Scientist: The target is a PEP-CTERM protein-sorting domain-containing protein from Sphingomonas.

Target sequence: MKIRTMLAASAALIALSTPAHAAKIIGELSFTGFVAPIGSTKLIDATGLDFLHNNGKAGFGTILSYIGSSGVFAGAICTSGSCGEIADLPTFTGGPINGFLNFYDSLYFDLASISSVQRDPDAANGSLKLIINGTFRAPYYWENTPAVLTLTTQGSGFTTFSATVFDSAVPEPASWAMMIAGFAMLGGALRYSRKSVRVGYSRG

Starting minibinder: DEHVEIQRYFFLGVILRKETGDKEVFEKFKDITLRYRKGEISGEEALEEFRKAVEETIENSKDKEELEKLYKEMKKGR

Structure prediction before any mutation:
Amino acid sequence: MKIRTMLAASAALIALSTPAHAAKIIGELSFTGFVAPIGSTKLIDATGLDFLHNNGKAGFGTILSYIGSSGVFAGAICTSGSCGEIADLPTFTGGPINGFLNFYDSLYFDLASISSVQRDPDAANGSLKLIINGTFRAPYYWENTPAVLTLTTQGSGFTTFSATVFDSAVPEPASWAMMIAGFAMLGGALRYSRKSVRVGYSRG
Amino acid sequence: DEHVEIQRYFFLGVILRKETGDKEVFEKFKDITLRYRKGEISGEEALEEFRKAVEETIENSKDKEELEKLYKEMKKGR
Repeated sequence: MKIRTMLAASAALIALSTPAHAAKIIGELSFTGFVAPIGSTKLIDATGLDFLHNNGKAGFGTILSYIGSSGVFAGAICTSGSCGEIADLPTFTGGPINGFLNFYDSLYFDLASISSVQRDPDAANGSLKLIINGTFRAPYYWENTPAVLTLTTQGSGFTTFSATVFDSAVPEPASWAMMIAGFAMLGGALRYSRKSVRVGYSRG
Repeated sequence: DEHVEIQRYFFLGVILRKETGDKEVFEKFKDITLRYRKGEISGEEALEEFRKAVEETIENSKDKEELEKLYKEMKKGR
């Protein structure tokens, strides 16, 4: 039975063309750390960022805490003050930095480009906001996924930054259904026929 | 979304390895993840295996209270 069922199921799955479990990385994480400006004493005038407290590893800073999470990061807690690594930005005009964020050598954000450098002198103490395009990467386990990192800091000298990294993949129907159904279990997530599963069986 | 929930367990395994220093915990979570990705088990089967692995890890740990708090927070993120 099992061998015959497996062979029949394999042929049926191939014939019915259910996708392989290829899965993009879906999630959002907000986090904090320490930073100093490069090229100025003021962050609004910085030409790069030196991220601090890297446990002695030159060119990297420490992610100190998580302050919000969803998806792959949902429920993540870090109590150690060593919650990941962030690479320095010697310039805002440089090329890619692979492993710009590194979560325990298992999940990365690779910086492809800085698409925006926003300087607001009217914000308290002058602020700097970066919008960074890149890719989530979890080698061998998940698909590389387009992602965006926003980072904000203000003031001068040694100070803090706040950042949010999130996937920018096109929403899948299941993702939209999760937003609507919100909190239904996977086995009963969508209840009404306007959704893909019920419409699909209706040949709709 | 089941693959998102499975990804949450994958990242939980990364955190548990970091917090406990026990590489065997993460290797178990990696194995479940890879079998799911290959289609060798269903999403529902993968989630059940993850739950059992987490519960076993918590039961066997000297840091039960801290790990139960972490797991509780992870479940709220669903």

Colleague: All structures and changes in binding here are predictions, not measurements.

Scientist: What does Q7D+F11V+K18Q do in the binder's first helix? Gln7 hydrogen-bonds to the target backbone at Lys24 and Ile26, Phe11 rests on target Phe73, Ala76 and Leu107, and Lys18 meets target Tyr104.

Colleague: Predicted affinity decreases sharply, and no reliable bound arrangement emerges. Valine may be too small for Phe11's hydrophobic patch, but the other mutations could contribute.

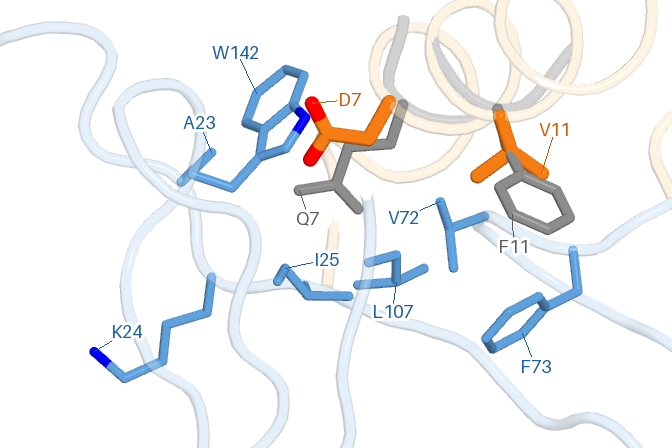
Binder F11V and Q7D overlaid on the parent's pose, with old side chains gray, new ones orange, and target residues including Val72, Phe73 and Leu107 blue. Each close-up shows one of several predicted models, with close polar atoms joined by dashes; the text goes by what most predictions agree on, which may be fewer bonds.

Scientist: And I6D+F26E+R37A? Binder Ile6 touches target Trp142, and Phe26 grazes target Ser106. In the second helix, Arg37 lies against target Tyr141 and Trp142 and hydrogen-bonds to the Tyr141 backbone.

Colleague: This design ranks far lower, with its placement uncertain. Charges replace hydrophobic groups while Arg37 loses its reach, and any of these could be costly.

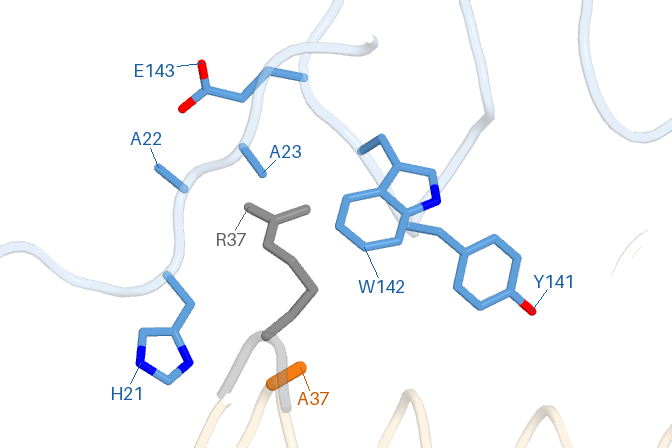
Binder R37A overlaid on the parent's pose, near target Tyr141 and Trp142.

Scientist: What about R37P alone, at that same contact with target Tyr141 and Trp142?

Colleague: It is predicted to weaken binding greatly, leaving no dependable pose. Proline cannot supply arginine's side-chain hydrogen bond and may also distort the helix.

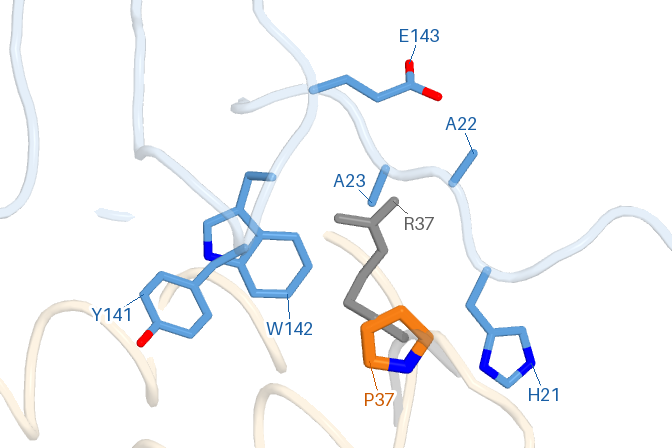
Binder R37P overlaid on the parent's pose, beside target His21, Tyr141 and Trp142.

Scientist: Suppose it comes as D1N+R37P+M74G. Binder Asp1 has no lasting target contact, and Met74, in the fourth helix, brushes target Ala74 and Gly75.

Colleague: Again the design scores far below the parent sequence and has no convincing pose. Pro37 could account for that, so we learn little about the others.

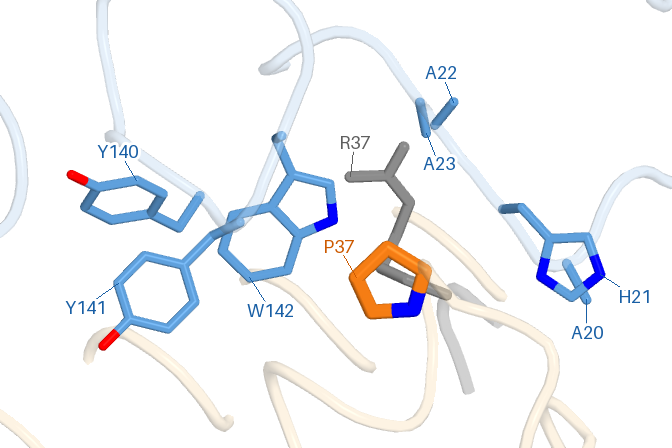
Binder R37P with target Tyr140, Tyr141 and Trp142.

Scientist: How does Y36S fare? Binder Tyr36, in the second helix, leans on target His21 and Trp142, and its backbone hydrogen-bonds to His21.

Colleague: It is predicted to bind much worse, and its position on the target is unresolved. Serine keeps the backbone groups, so the missing ring probably matters, for contact or for the binder's fold.

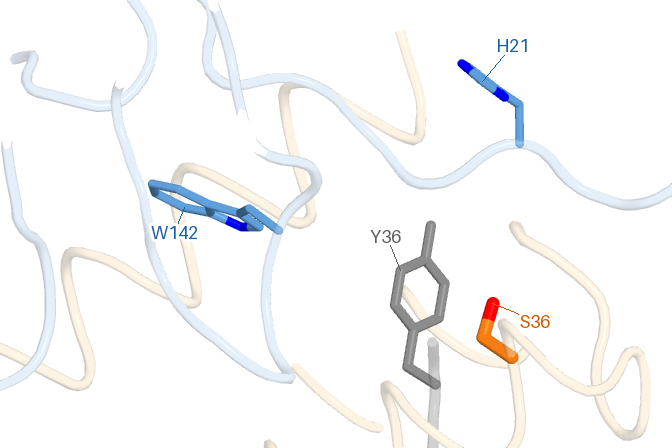
Binder Y36S beside target His21 and Trp142.

Scientist: Take F10Y+M74F. Binder Phe10 sits against target Tyr141 and Trp142, while Met74 just reaches target Ala74 and Gly75.

Colleague: Predicted affinity increases, and this becomes the parent sequence. Tyr10 keeps the aromatic packing and adds a hydrogen bond to the target's Ser106 backbone. Binder Arg8 gains one to the target's Ala74 backbone, while Phe74 remains a light contact. The added hydroxyl plausibly helps, though neither mutation is isolated.

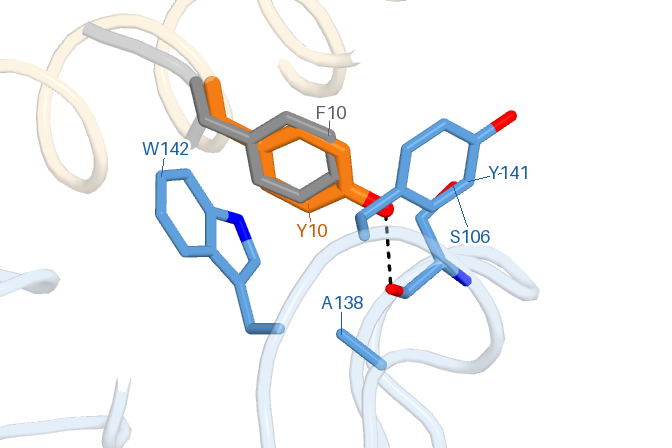
Binder F10Y among target Ser106, Tyr141 and Trp142.

Scientist: What follows from F11W+R37M? Binder Phe11 now contacts target Phe73, Ala76, Phe103 and Leu107. Arg37 meets target Ala23, Tyr141 and Trp142, keeping its hydrogen bond.

Colleague: The design ranks lower. Trp11 retains only Leu107, Met37 merely skims target Pro19, and binder Tyr10 loses its bond to Ser106. Tryptophan may be too bulky for the patch, and methionine lacks arginine's hydrogen-bond donors.

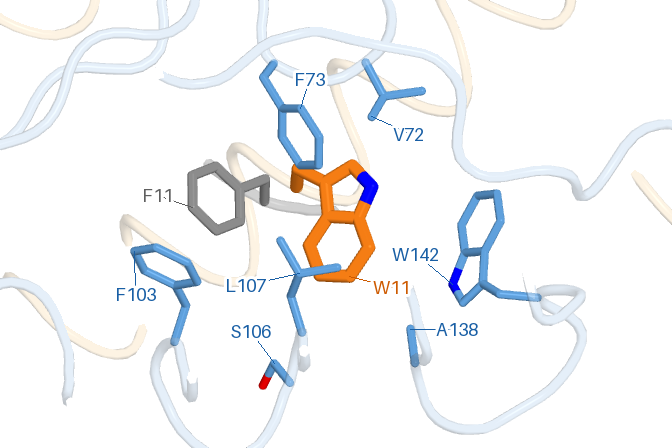
Binder F11W near target Phe73, Phe103 and Leu107.

Scientist: And Y10F+F11V+F74R? That changes the binder's ring against target Tyr141 and Trp142, its ring against Phe73 and Leu107, and its light contact with Ala74 and Gly75.

Colleague: Predicted affinity decreases steeply, with no trustworthy pose. Phe10 was present at the start, so I suspect Val11 more, or the new charge at 74. Both designs with Val11 fare poorly, though each carries other mutations.

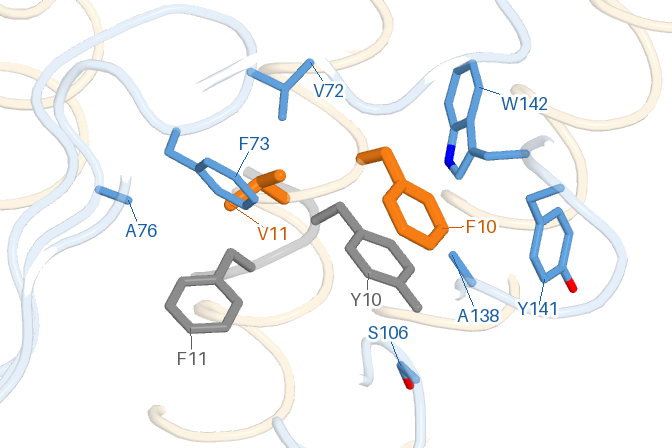
Binder F11V and Y10F with target Phe73, Ala76, Tyr141 and Trp142.

Scientist: What does V14M do? Binder Val14, in the first helix, touches target Tyr104 and Ser106.

Colleague: It is predicted to strengthen binding and is carried forward. Met14 keeps those neighbors and extends to target Leu107, while binder Phe11 and Ile15 gain contact with Tyr104. Its longer, flexible side chain likely fills the space better. Tyr10's hydrogen bond to Ser106 disappears, so that bond seems dispensable.

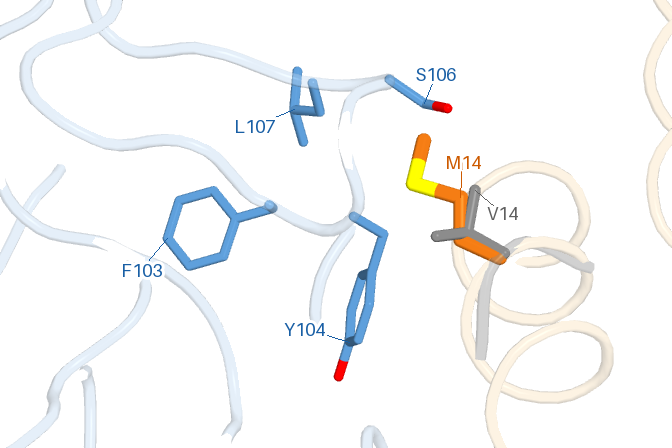
Binder V14M beside target Tyr104, Ser106 and Leu107.

Scientist: Consider M14L+E73V+F74L. Binder Met14 spans target Tyr104, Ser106 and Leu107, Glu73 lies on target Ile77, and Phe74 grazes target Ala74 and Gly75.

Colleague: That scores far below the parent sequence. Val73 still meets Ile77 and Leu74 rests on Gly75, but Leu14 misses Leu107. Binder Arg8 also loses its hydrogen bond to Ala74, Ile15 leaves Tyr104, and Phe26 leaves Ser106. Branched leucine may fit less well than methionine, although the fourth-helix mutations could share the blame.

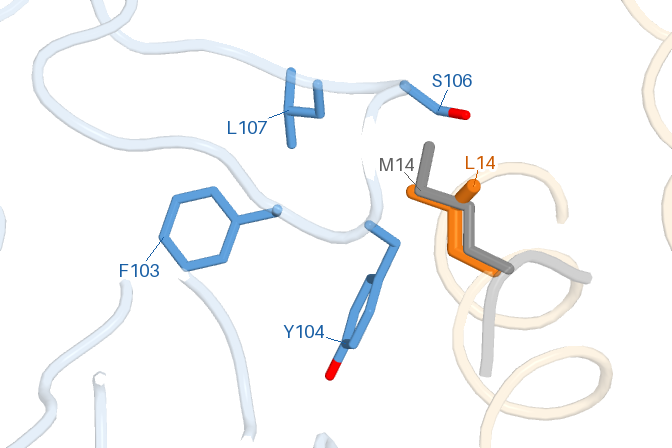
Binder M14L near target Tyr104, Ser106 and Leu107.

Scientist: How about H3Q+Q7D+T33A? Binder His3 brushes target Ala22. Gln7 hydrogen-bonds to the target's Lys24 backbone and contacts Val72 and Trp142. Thr33, in the second helix, meets target Tyr141 and Trp142.

Colleague: This design is predicted to bind better and becomes the parent sequence. Asp7 trades the Lys24 bond for hydrogen bonds to Tyr141 and Trp142, packing against both and Val72. Gln3 skims Tyr141, and Ala33 keeps only Tyr141. Binder Val4 shifts from target Ile26 to Val72, while Ile6 and Phe26 lose contacts.

A carboxylate can accept hydrogen bonds from tyrosine's hydroxyl and tryptophan's ring NH, which may explain the gain, though Q7D isn't isolated. Its presence in the first design evidently didn't rule it out.

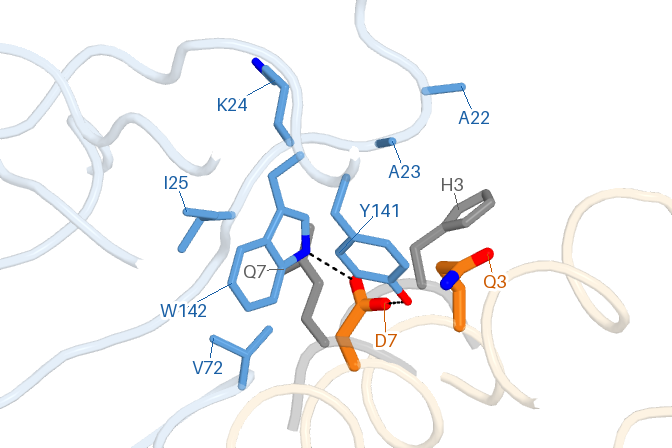
Binder Q7D and H3Q with target Lys24, Val72, Tyr141 and Trp142.

Scientist: What happens with F11Y+M14V+G77H? Binder Phe11 now touches target Tyr66, Phe73, Ala76, Tyr104 and Leu107. Met14 also reaches Leu107, and Gly77, in the fourth helix, grazes target Ala74 and Gly75.

Colleague: Predicted affinity decreases. Tyr11 gives up Tyr66 and Tyr104 while gaining Trp142, Val14 falls short of Leu107, and binder Ile15 moves from Tyr104 to Ala76. His77 packs on Ala74 and Gly75. Undoing V14M probably costs something, and a hydroxyl at 11 may suit that hydrophobic patch poorly.

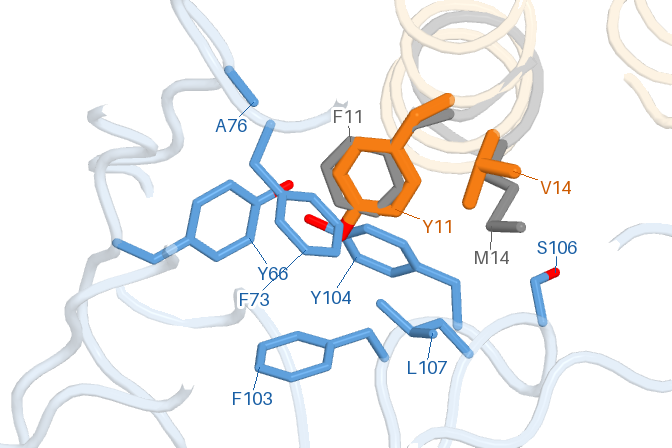
Binder F11Y and M14V among target Tyr66, Phe73, Tyr104 and Leu107.

Scientist: And K38N? Binder Lys38, in the second helix, has no persistent target contact.

Colleague: It ranks about level, so the parent sequence stays. Asn38 brushes target Ala20, binder Arg37 picks up Ala20 and His21, and Gln3 meets Ala23. These peripheral contacts apparently add little.

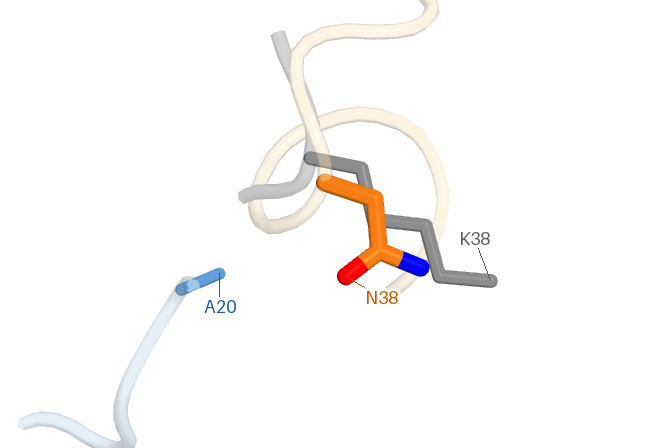
Binder K38N near target Ala20.

Scientist: What about K18H+F50L? Binder Lys18 lies on target Tyr104 and hydrogen-bonds to the Ser82 backbone. Phe50, in the third helix, makes no regular target contact.

Colleague: Predicted affinity is essentially unchanged, and neither mutation is kept. His18 preserves both interactions, Leu50 stays off the target, and binder Val4 loses Val72. Histidine can apparently substitute as a hydrogen-bond donor here.

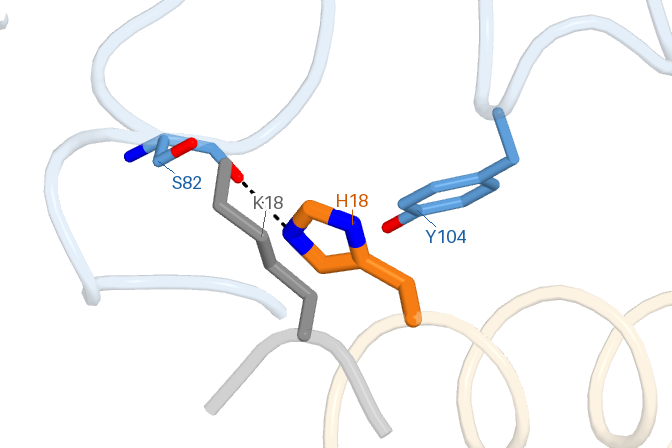
Binder K18H with target Ser82 and Tyr104.

Scientist: How does V4Q+R8L+M14Y compare? Binder Val4 covers target Gly71 and Val72. Arg8 contacts target Val72 and Ala74, bonding to the latter's backbone, and Met14 lies across Tyr104, Ser106 and Leu107.

Colleague: It is predicted to bind far worse, without a credible docked structure. Leucine cannot make Arg8's hydrogen bond, glutamine puts a polar group at a hydrophobic contact, and tyrosine may crowd position 14. Their effects can't be separated.

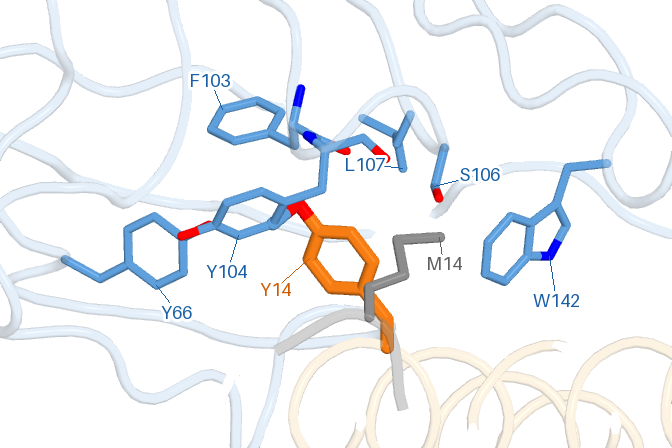
Binder M14Y near target Tyr104, Ser106 and Leu107.

Scientist: What does E48K do? Binder Glu48, in the third helix, has no sustained target contact.

Colleague: It scores about the same and isn't adopted. Lys48 also stays clear of the target, which probably explains why reversing the charge matters so little.

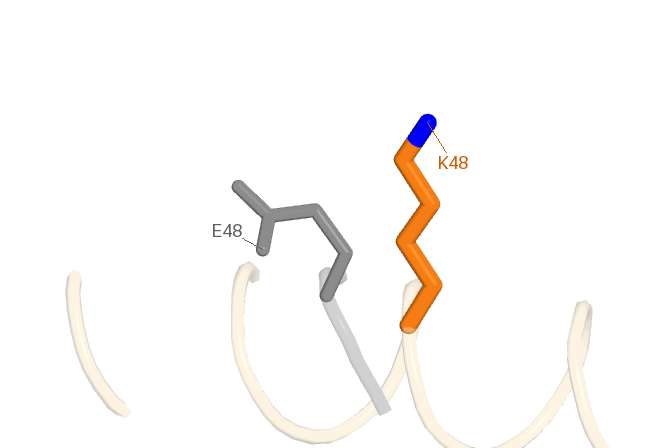
Binder E48K, with no target residue close enough to be drawn.

Scientist: And D7E? Binder Asp7 packs against target Val72, Tyr141 and Trp142, hydrogen-bonding to both aromatic residues.

Colleague: The mutation is predicted to weaken binding. Glu7 keeps the packing but loses those hydrogen bonds, while binder Arg37 gains contact with target His21. The charge is the same, so the extra methylene probably pushes the carboxylate out of position.

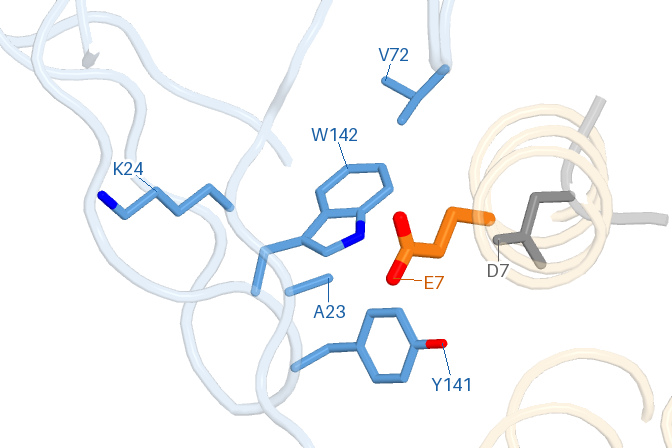
Binder D7E beside target Val72, Tyr141 and Trp142.

Scientist: Which design is best overall?

Colleague: The one carrying H3Q+Q7D+F10Y+V14M+T33A+M74F. It ranks far higher than the start, and its interface is predicted with confidence.

Final sequence: DEQVEIDRYYFLGMILRKETGDKEVFEKFKDIALRYRKGEISGEEALEEFRKAVEETIENSKDKEELEKLYKEFKKGR

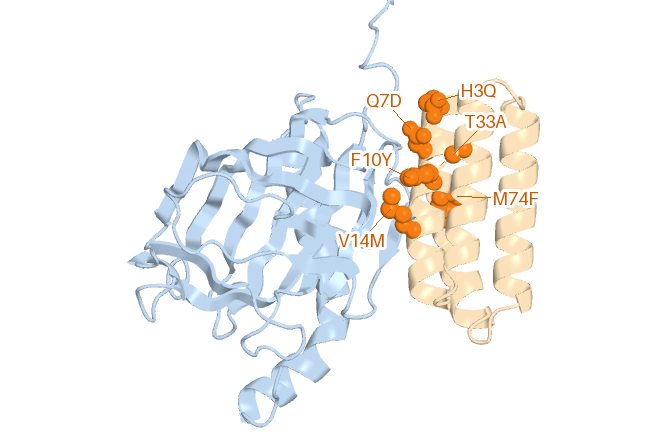
The whole final complex, with the target pale blue, the binder pale orange, and side chains that differ from the start as orange spheres.

Scientist: So what does this target want from a binder?

Colleague: The predictions favor a first helix that bridges two surfaces. At target Tyr141 and Trp142, they favor a short hydrogen-bond acceptor, Asp7, beside an aromatic ring at 10. From the second helix, Ala33 and Leu34 pack on Tyr141, and Arg37 bonds to its backbone. On the patch around target Phe73, Tyr104 and Leu107, they favor phenylalanine at 11 and long, flexible methionine at 14, with Ile15 alongside.

Around these, binder Val4 covers target Gly71 and Val72. Donors at binder Arg8, Arg17 and Lys18 reach the target backbone at Ala74, Tyr104 and Ser82, respectively, and histidine appears acceptable at 18. In the fourth helix, Glu73 rests on target Ile77, and Phe74 makes a backbone hydrogen bond with target Gly75.

The clearest things to avoid, from single mutations, are glutamate at 7, proline at 37 and serine at 36, although Tyr36 isn't among the final interface contacts. Replacing Phe11, or putting branched or aromatic residues at 14, also looks unfavorable, with that evidence coming mostly from combined mutations. The changes tried at 38 and 48 leave predicted binding about the same.